Interviewer: The target is a bacterial HTH hxlR-type domain-containing protein: MSTRSAKAGPNPYKDGINAAIDLFHRRWTMRILWELRSGPVNFRALQTACAEVSSSVLNVRLAELREARLVEHASGEGYSLTRWGQELLAAMEPLVLWAGRWQKSQRKP

The starting design is an antibody Fv: VH: QVQLQQWGAGLLKPSETLSLTCAVYGGSLRGYGWSWIRQPPGKGLEWIGEILNLLIINYNPSLKSRVTMSVDTSKNQFSLKVSSVTAADTAVYFCARYNLRIFAMDVWGKGTTVTVSS VL: QSVLTQPPSASGTPGQRVSISCSGSSSDFADEFVWWYQQLPGTAPKLLIFGNDQRPSGVPDRFSGSKSGTSASLAISGLRSEDEADYYCAAALSRLPAIVFGTGTKVTVL

This is the structural model for those sequences.
């Protein structure tokens, strides 16, 4: 990861946030990150936690998260968050809380 | 602005449990990482573990079996316990804040000297 | 166990430049940011450099950092007697996951 460019245009973080959005909007991506928050989880346990998602879909999501260095796999232990994945989960919490408040404000009591 | 104050028992016998507490003033526990680091006399810094955003706990693998960290949000404090201490656990223990925006520990406590008698 | 290796000592005369290396494993450290601490005797570490080469407010510009692949460096230009201290690199190694400190370098001003 390089330092910010002095001439990166109007939004100097555009590439990073777009890459993050590309990951987040895919079904199961956020759920997988959340389910890994407390330590390693094997494939079947993760599949169950994700409403019995198909093996094909889960494999693709895990491959994407591993390629992004947010998740890793260790034989005998299963899937876990990297430190980058852990920091991502922490960084998203204000957004999650804001979204909950925002959604409630759009619904009548 | 943010300041860390730490305390705990400084003299222990072998096999006892080390217990330290760090209080955070001028800021919230949420949104940061909170770490413990130790430094044996005349030696380097050793990271013990952290609590990230009150959500995720990581421990140094070499200490993992003996270490427990916890947080008390009502008191704005976080704590360390190290069980079954030996003379090798003699060190100055620091608490520190990990700042997720700069990817570094940027605020440190002043340290607590812990001696485990032989 | 530390995976970040530093020379145990470095020295220079006032006004000279001193560089301190920090080397890590090729796969994990290469992709991580490094940060640096100065520790004066009897005190807590003070953050000198974060994000490989960024200085916090209040750190003199004679302190500079760099990183290329598995090797990082802290440079102190215009060496002064108050720079005599221990210096540590650090990184968050994502695959462990853990924060690790370098082995430490004692800088002596001759």
């Amino acid at each position: 990861m390089s330092t910010r460019s002095a001439k990166a245009g109007p939004n100097p973080y555009k590439d990073g946030i777009n890459a993050a959005i590309d990951l987040f909007h895919r079904r199961w991506t956020m759920r997988i990150l959340w389910e890994l928050r407390s330590g390693p989880v094997n494939f079947r346990a993760l599949q169950t936690a994700c409403a019995e998602v198909s093996s094909s879909v889960l494999n693709v999501r895990l491959a994407e998260l591993r390629e992004a260095r947010l998740v890793e796999h260790a034989s005998g232990e299963g899937y876990s968050l990297t430190r980058w994945g852990q920091e991502l989960l922490a960084a998203m919490e204000p957004l999650v809380l804001w979204a909950g408040r925002w959604q409630k404000s759009q619904r009548k009591p | 602005q943010v300041q860390l104050q730490q305390w705990g028992a400084g003299l222990l016998k072998p096999s006892e449990t080390l217990s330290l507490t760090c209080a955070v003033y001028g800021g919230s526990l949420r949104g940061y990482g909170w770490s413990w680091i130790r430094q044996p006399p005349g030696k380097g810094l050793e990271w013990i573990g952290e609590i990230l955003n009150l959500l995720i706990i990581n421990y140094n693998p070499s200490l993992k079996s003996r270490v427990t960290m916890s947080v008390d949000t009502s008191k704005n404090q976080f704590s360390l316990k190290v069980s079954s201490v030996t003379a090798a656990d003699t060190a100055v223990y620091f608490c520190a804040r990990y700042n997720l925006r700069i990817f570094a520990m940027d605020v440190w406590g002043k340290g607590t000297t812990v001696t485990v008698s032989s | 166990q530390s995976v970040l290796t530093q020379p145990p000592s470095a020295s220079g005369t006032p006004g000279q430049r001193v560089s301190i290396s920090c080397s890590g494993s090729s796969s994990d450290f290469a992709d991580e940011f490094v940060w640096w601490y100065q520790q004066l005797p009897g005190t807590a570490p003070k953050l000198l450099i974060f994000g490989n080469d960024q200085r916090p407010s209040g750190v003199p510009d004679r302190f500079s950092g760099s990183k290329s692949g598995t090797s990082a460096s802290l440079a102190i230009s215009g060496l002064r007697s108050e720079d005599e201290a221990d210096y540590y690199c650090a990184a968050a190694l994502s695959r462990l996951p853990a924060i690790v400190f370098g082995t430490g370098t004692k800088v002596t001003v001759l």

How does it sit?

Designer: Every structure and binding outcome here is a computer prediction, not a measurement. H: and L: mark the binder's heavy and light chains, each numbered sequentially; unprefixed residues are the target's.

Arg83 forms a salt bridge with H:Glu50, surrounded by H:Leu52, H:Tyr98 and CDR-L3. The heavy chain follows a helix through Gln86, Glu87, Ala90 and Glu93, while CDR-L1 meets Arg69 and Trp84.

Interviewer: Is there any binding penalty from H:Leu55→Gln with H:Leu100→His?

Designer: Yes, a predicted penalty. H:Leu55 originally rests against Trp34 and Leu89, and H:Leu100 against Glu87. Polar replacements may weaken that packing, but the variant cannot be placed reliably, so its contacts are unknown.

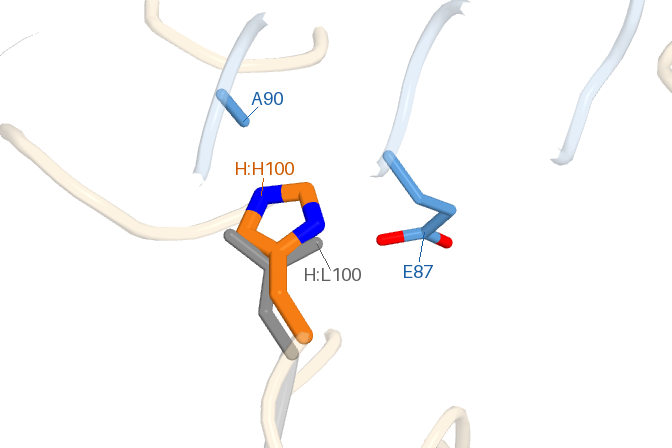
H:Leu100→His near Glu87 and Ala90, with the old side chain gray, the new one orange and target residues blue. Throughout, dashed lines are the polar contacts of just the one model drawn; the discussion ignores those that don't recur across predictions.

Interviewer: Which way do H:Leu100→Val, L:Phe33→Leu and L:Arg95→Gly shift affinity?

Designer: Downward, by prediction. The original residues touch Glu87, Trp84 and Glu72, respectively. Each replacement is smaller, so lost packing is plausible, though there is no dependable pose to confirm it.

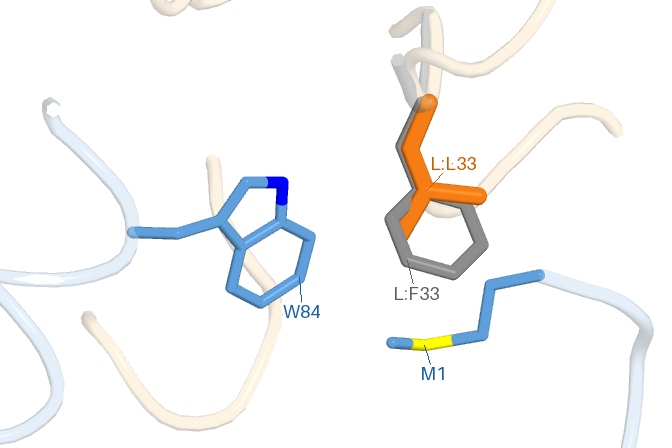
L:Phe33→Leu, overlaid on the earlier pose, with Met1 and Trp84.

Interviewer: Do L:Gln54→Leu, L:Ala92→Asp and L:Arg95→Tyr raise, lower or preserve binding?

Designer: They lower predicted binding, so the start remains the running best. L:Ala92 lies against Arg83 and L:Arg95 against Glu72, while L:Gln54 has no lasting contact. Aspartate might fit poorly in alanine's small space despite the nearby positive charge, but the new arrangement is uncertain.

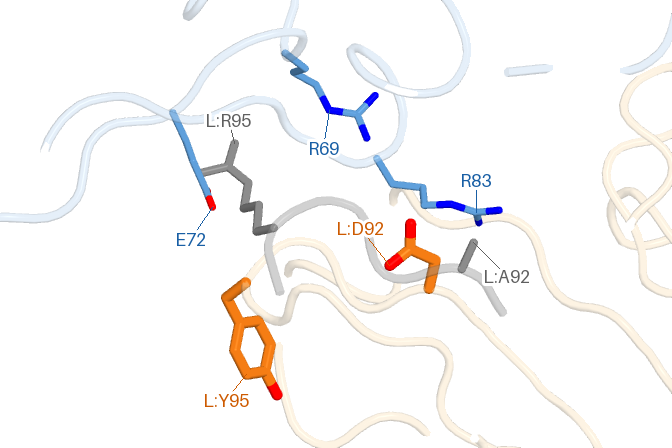
L:Ala92→Asp and L:Arg95→Tyr, overlaid on the earlier pose, with Arg69, Glu72 and Arg83.

Interviewer: What consequence does L:Asp31→Tyr have?

Designer: Predicted binding becomes stronger, making this the running best. Both side chains lean on Arg69, but an aromatic ring may offer its flat, charged end a broader surface. L:Ser94 also gains a hydrogen bond to Thr82 and contact with Trp84, while H:Leu100 leaves Glu87 and H:Phe103 leaves Trp84.

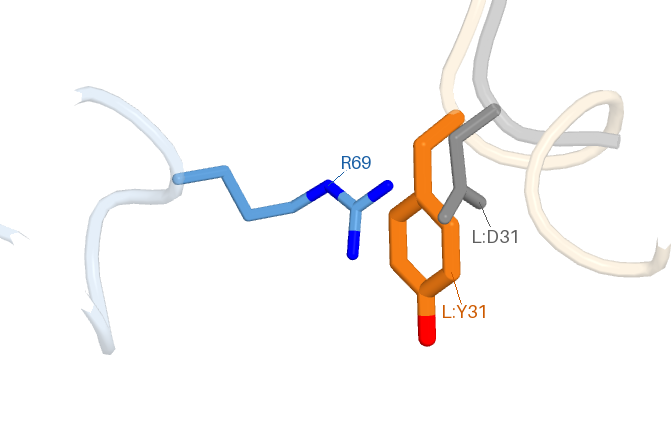
L:Asp31→Tyr beside Arg69.

Interviewer: Any penalty from H:Asn99→Asp, H:Met105→Trp and L:Tyr31→Asp?

Designer: Yes, a computed penalty, so tyrosine stays. The restored aspartate only grazes Arg69, and neither heavy-chain position engages the target before or after. Among other shifts, L:Asp28 loses a salt bridge to Arg69 and L:Glu32 its hydrogen bond to Trp84. That fits a preference for tyrosine, though the other mutations may contribute.

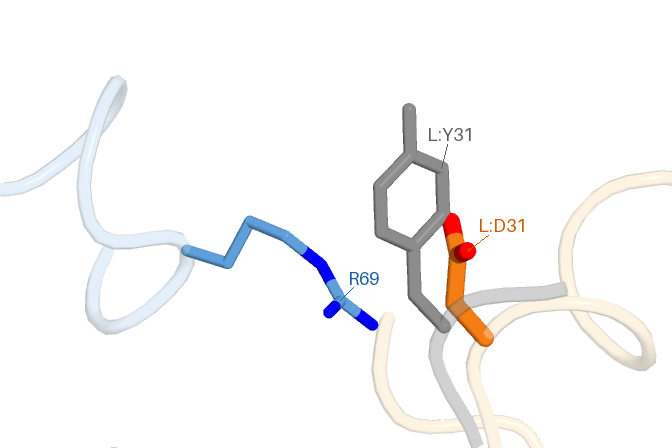
L:Tyr31→Asp beside Arg69.

Interviewer: In which direction does H:Ile56→Ser move affinity?

Designer: Neither; predicted affinity is about the same, and the mutation is not kept. Serine contacts Gln86 as isoleucine does, and H:Leu100 regains Glu87. Hydrophobic bulk seems unnecessary at this CDR-H2 position.

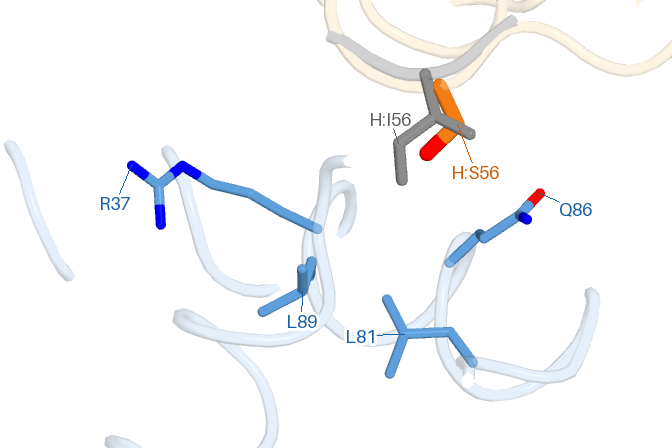
H:Ile56→Ser with Arg37, Leu81, Gln86 and Leu89.

Interviewer: Does H:Asn53→Val with H:Ile56→Leu raise, lower or preserve binding?

Designer: It lowers predicted binding sharply, leaving no trustworthy pose. H:Asn53 normally touches Ala90 and hydrogen-bonds to Glu93, a bond valine's side chain cannot make. That is the likelier cause, although leucine could also fit badly against Gln86.

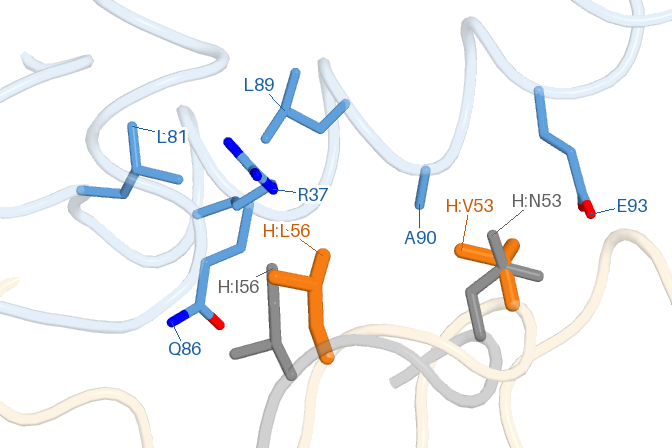
H:Ile56→Leu and H:Asn53→Val with target residues including Gln86, Ala90 and Glu93.

Interviewer: What follows from H:Phe103→Leu, L:Phe33→Tyr and L:Pro97→Asn?

Designer: Modelled binding becomes far weaker. The original rings meet Glu87, Trp84 and Arg83, respectively, so packing may suffer across the middle of the site. The variant's placement is unresolved, and no single mutation can be blamed.

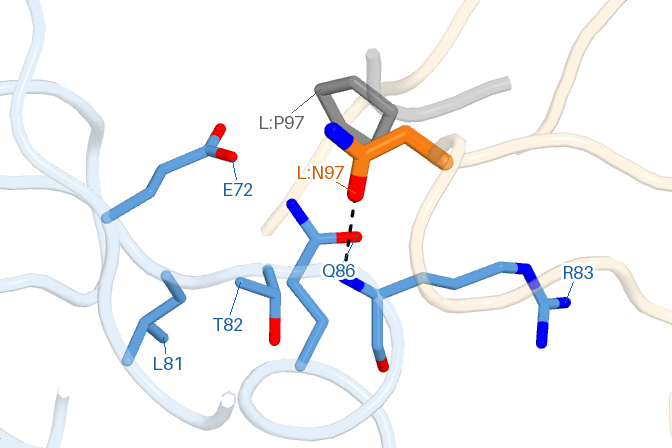
L:Pro97→Asn with Glu72, Leu81, Thr82, Arg83 and Gln86.

Interviewer: Is there a binding cost to H:Asn99→Asp with H:Phe103→Trp?

Designer: Essentially none is predicted, and no bonus either, so the running best stands. H:Asp99, like the asparagine, makes no steady contact. Tryptophan keeps phenylalanine's contact with Glu87 and reaches Ala91, but H:Leu52 and L:Ala92 release Arg83, and L:Ser94 loses its bond to Thr82. Gains and losses may cancel.

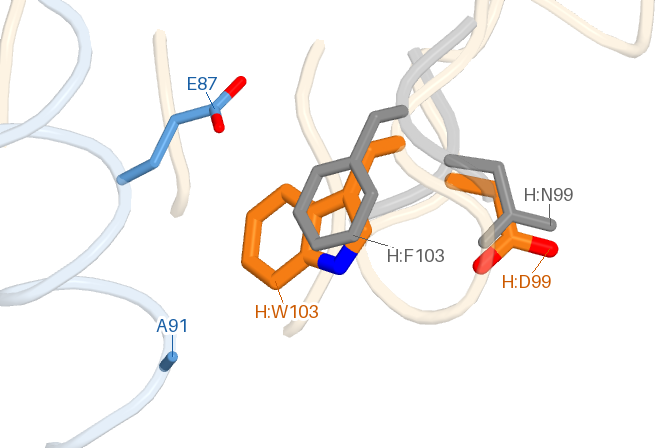
H:Phe103→Trp and H:Asn99→Asp with Glu87 and Ala91.

Interviewer: Do H:Asn53→Asp, H:Tyr98→Phe and L:Glu32→Lys raise, lower or preserve binding?

Designer: They lower computed binding greatly. In the running best, H:Asn53 hydrogen-bonds to Glu93, H:Tyr98 to Arg83 and Glu87, and L:Glu32 to Trp84. Without a reliable new pose I can only infer: aspartate may repel Glu93, phenylalanine lacks the hydroxyl, and lysine cannot replace glutamate as an acceptor.

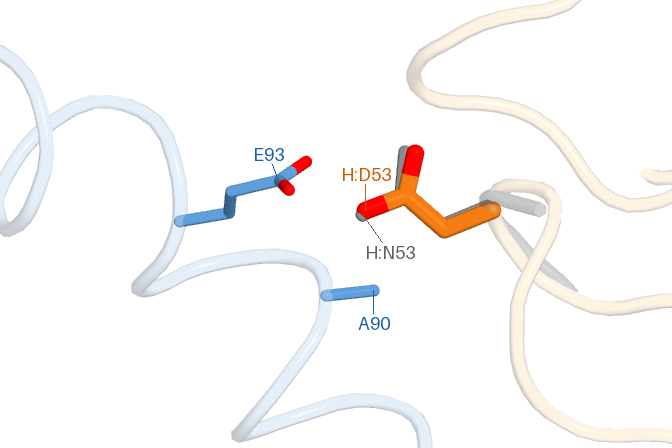
H:Asn53→Asp, overlaid on the earlier pose, with Ala90 and Glu93.

Interviewer: Which way does affinity go with H:Ile56→Ser, H:Phe103→Ser and L:Pro97→Leu?

Designer: Upward, by prediction, and all three join the running best. Proline touches Arg83, whereas leucine covers Thr82 too. H:Ser56 keeps Gln86, and H:Ser103 trades phenylalanine's contact with Glu87 for a faint brush with it and Trp84. H:Leu52 shifts from Arg83 to Gln86 and Glu87, and H:Leu100 returns to Glu87. Since H:Ile56→Ser alone is about neutral, leucine's reach or the space freed in CDR-H3 may explain the gain.

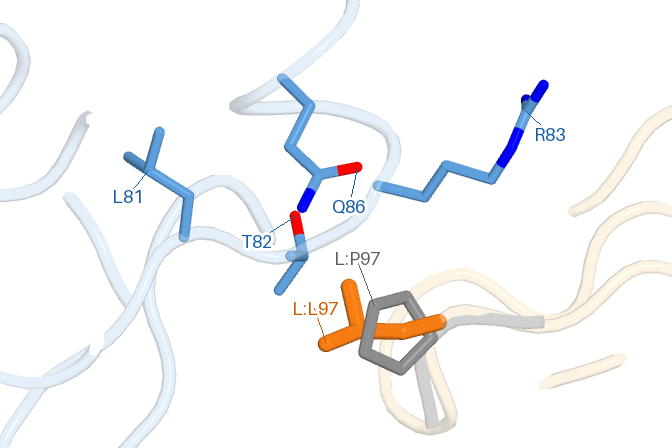
L:Pro97→Leu with Leu81, Thr82, Arg83 and Gln86.

Interviewer: What do H:Asn53→Gly, H:Leu100→His and L:Leu97→Ser do to binding?

Designer: It is expected to weaken. Glycine loses the bond to Glu93 and scarcely reaches Ala90, while serine only skims Thr82 and Arg83. Histidine keeps the Glu87 contact and adds a hydrogen bond, which apparently does not compensate.

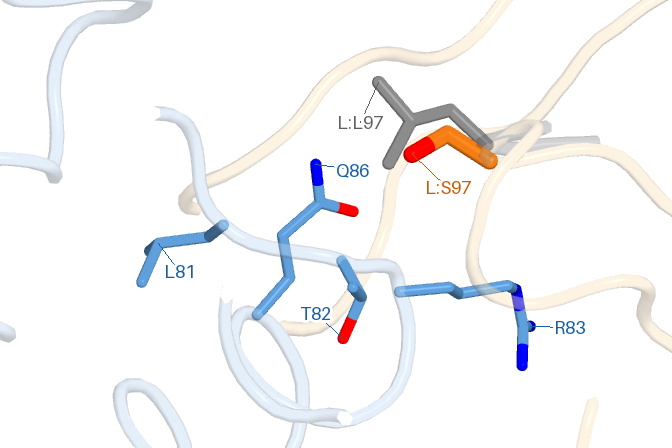
L:Leu97→Ser with Leu81, Thr82, Arg83 and Gln86.

Interviewer: Any penalty from L:Glu32→Ile?

Designer: Yes, a predicted one, and this round isolates the mutation. Glutamate hydrogen-bonds to Trp84, whereas nonpolar isoleucine hardly meets it. The salt bridge from L:Asp28 to Arg69 also goes. L:Tyr31 gains hydrogen bonds to Arg69 and Trp84, but the losses seem to matter more.

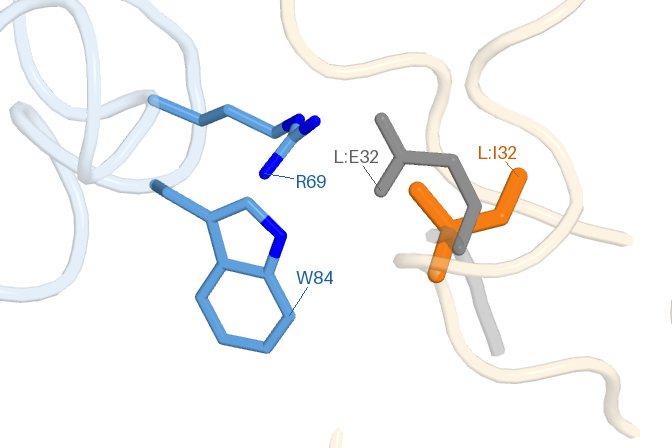
L:Glu32→Ile with Arg69 and Trp84.

Interviewer: In which direction do H:Leu55→Gln and L:Gln54→Glu shift affinity?

Designer: Upward; predicted affinity rises, and both are carried forward. By now H:Leu55 has no stable contact, and glutamine only brushes Arg37. The light-chain position stays clear of the target either way. The contacts do not explain this gain.

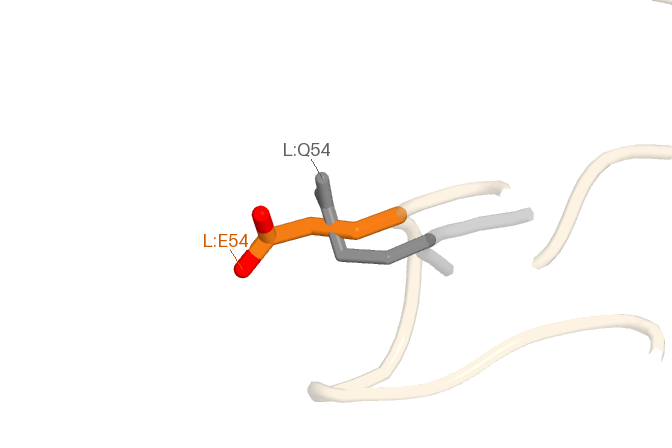
L:Gln54→Glu, with no target residue close enough to draw.

Interviewer: Does L:Leu97→Asn with L:Ile99→Asp raise, lower or preserve binding?

Designer: It lowers predicted binding steeply. Both original side chains lie against Arg83, with leucine also covering Thr82. No convincing pose emerges, but the result suggests that nonpolar packing serves this arginine better than additional polar or acidic groups.

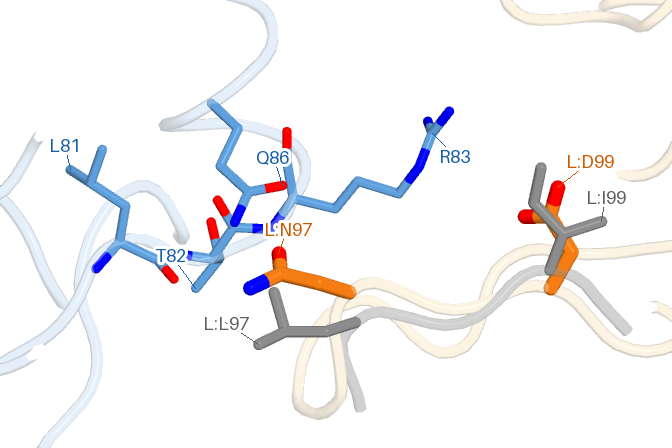
L:Leu97→Asn and L:Ile99→Asp, overlaid on the earlier pose, with Leu81, Thr82, Arg83 and Gln86.

Interviewer: Which design is best overall?

Designer: The one carrying H:Leu55→Gln, H:Ile56→Ser, H:Phe103→Ser, L:Asp31→Tyr, L:Gln54→Glu and L:Pro97→Leu. It is predicted to bind far better than the start, with moderate confidence in its interface. Its sequence is: VH: QVQLQQWGAGLLKPSETLSLTCAVYGGSLRGYGWSWIRQPPGKGLEWIGEILNLQSINYNPSLKSRVTMSVDTSKNQFSLKVSSVTAADTAVYFCARYNLRISAMDVWGKGTTVTVSS VL: QSVLTQPPSASGTPGQRVSISCSGSSSDFAYEFVWWYQQLPGTAPKLLIFGNDERPSGVPDRFSGSKSGTSASLAISGLRSEDEADYYCAAALSRLLAIVFGTGTKVTVL

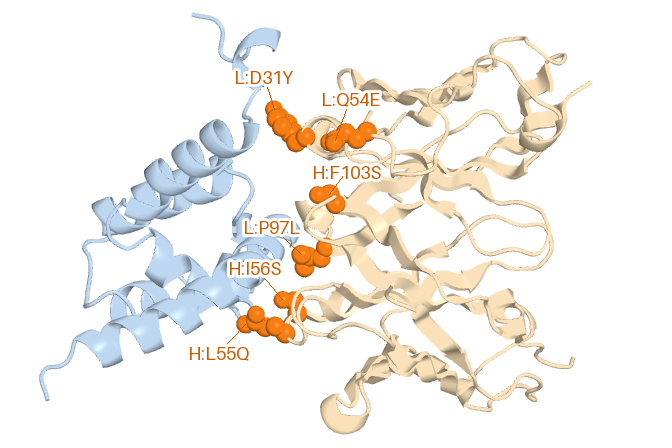
The whole final complex, with the target pale blue, the binder pale orange and side chains that differ from the start as orange spheres.

Interviewer: What does this target want from a binder?

Designer: The predictions favor enclosing Arg83 with one salt bridge from H:Glu50, backbone bonding from L:Ser94, and nonpolar contact from L:Ala92, L:Leu97 and L:Ile99. They also favor aromatic L:Tyr31 against Arg69 and an acceptor, L:Glu32, for Trp84, both supported by single mutations.

Along the helix, they favor keeping polar partners: H:Asn58 for Gln86, H:Tyr98 for Glu87, and H:Asn53 and H:Arg30 for Glu93. Small residues suffice at H:Ser56 and H:Ser103. Some of these positions are never varied, so their importance rests on modelled contacts alone.

Avoid acids or short polar residues in place of the nonpolar side chains around Arg83, and avoid removing the hydrogen bonds to Trp84 and Glu93, bearing in mind that most of those warnings come from combined mutations.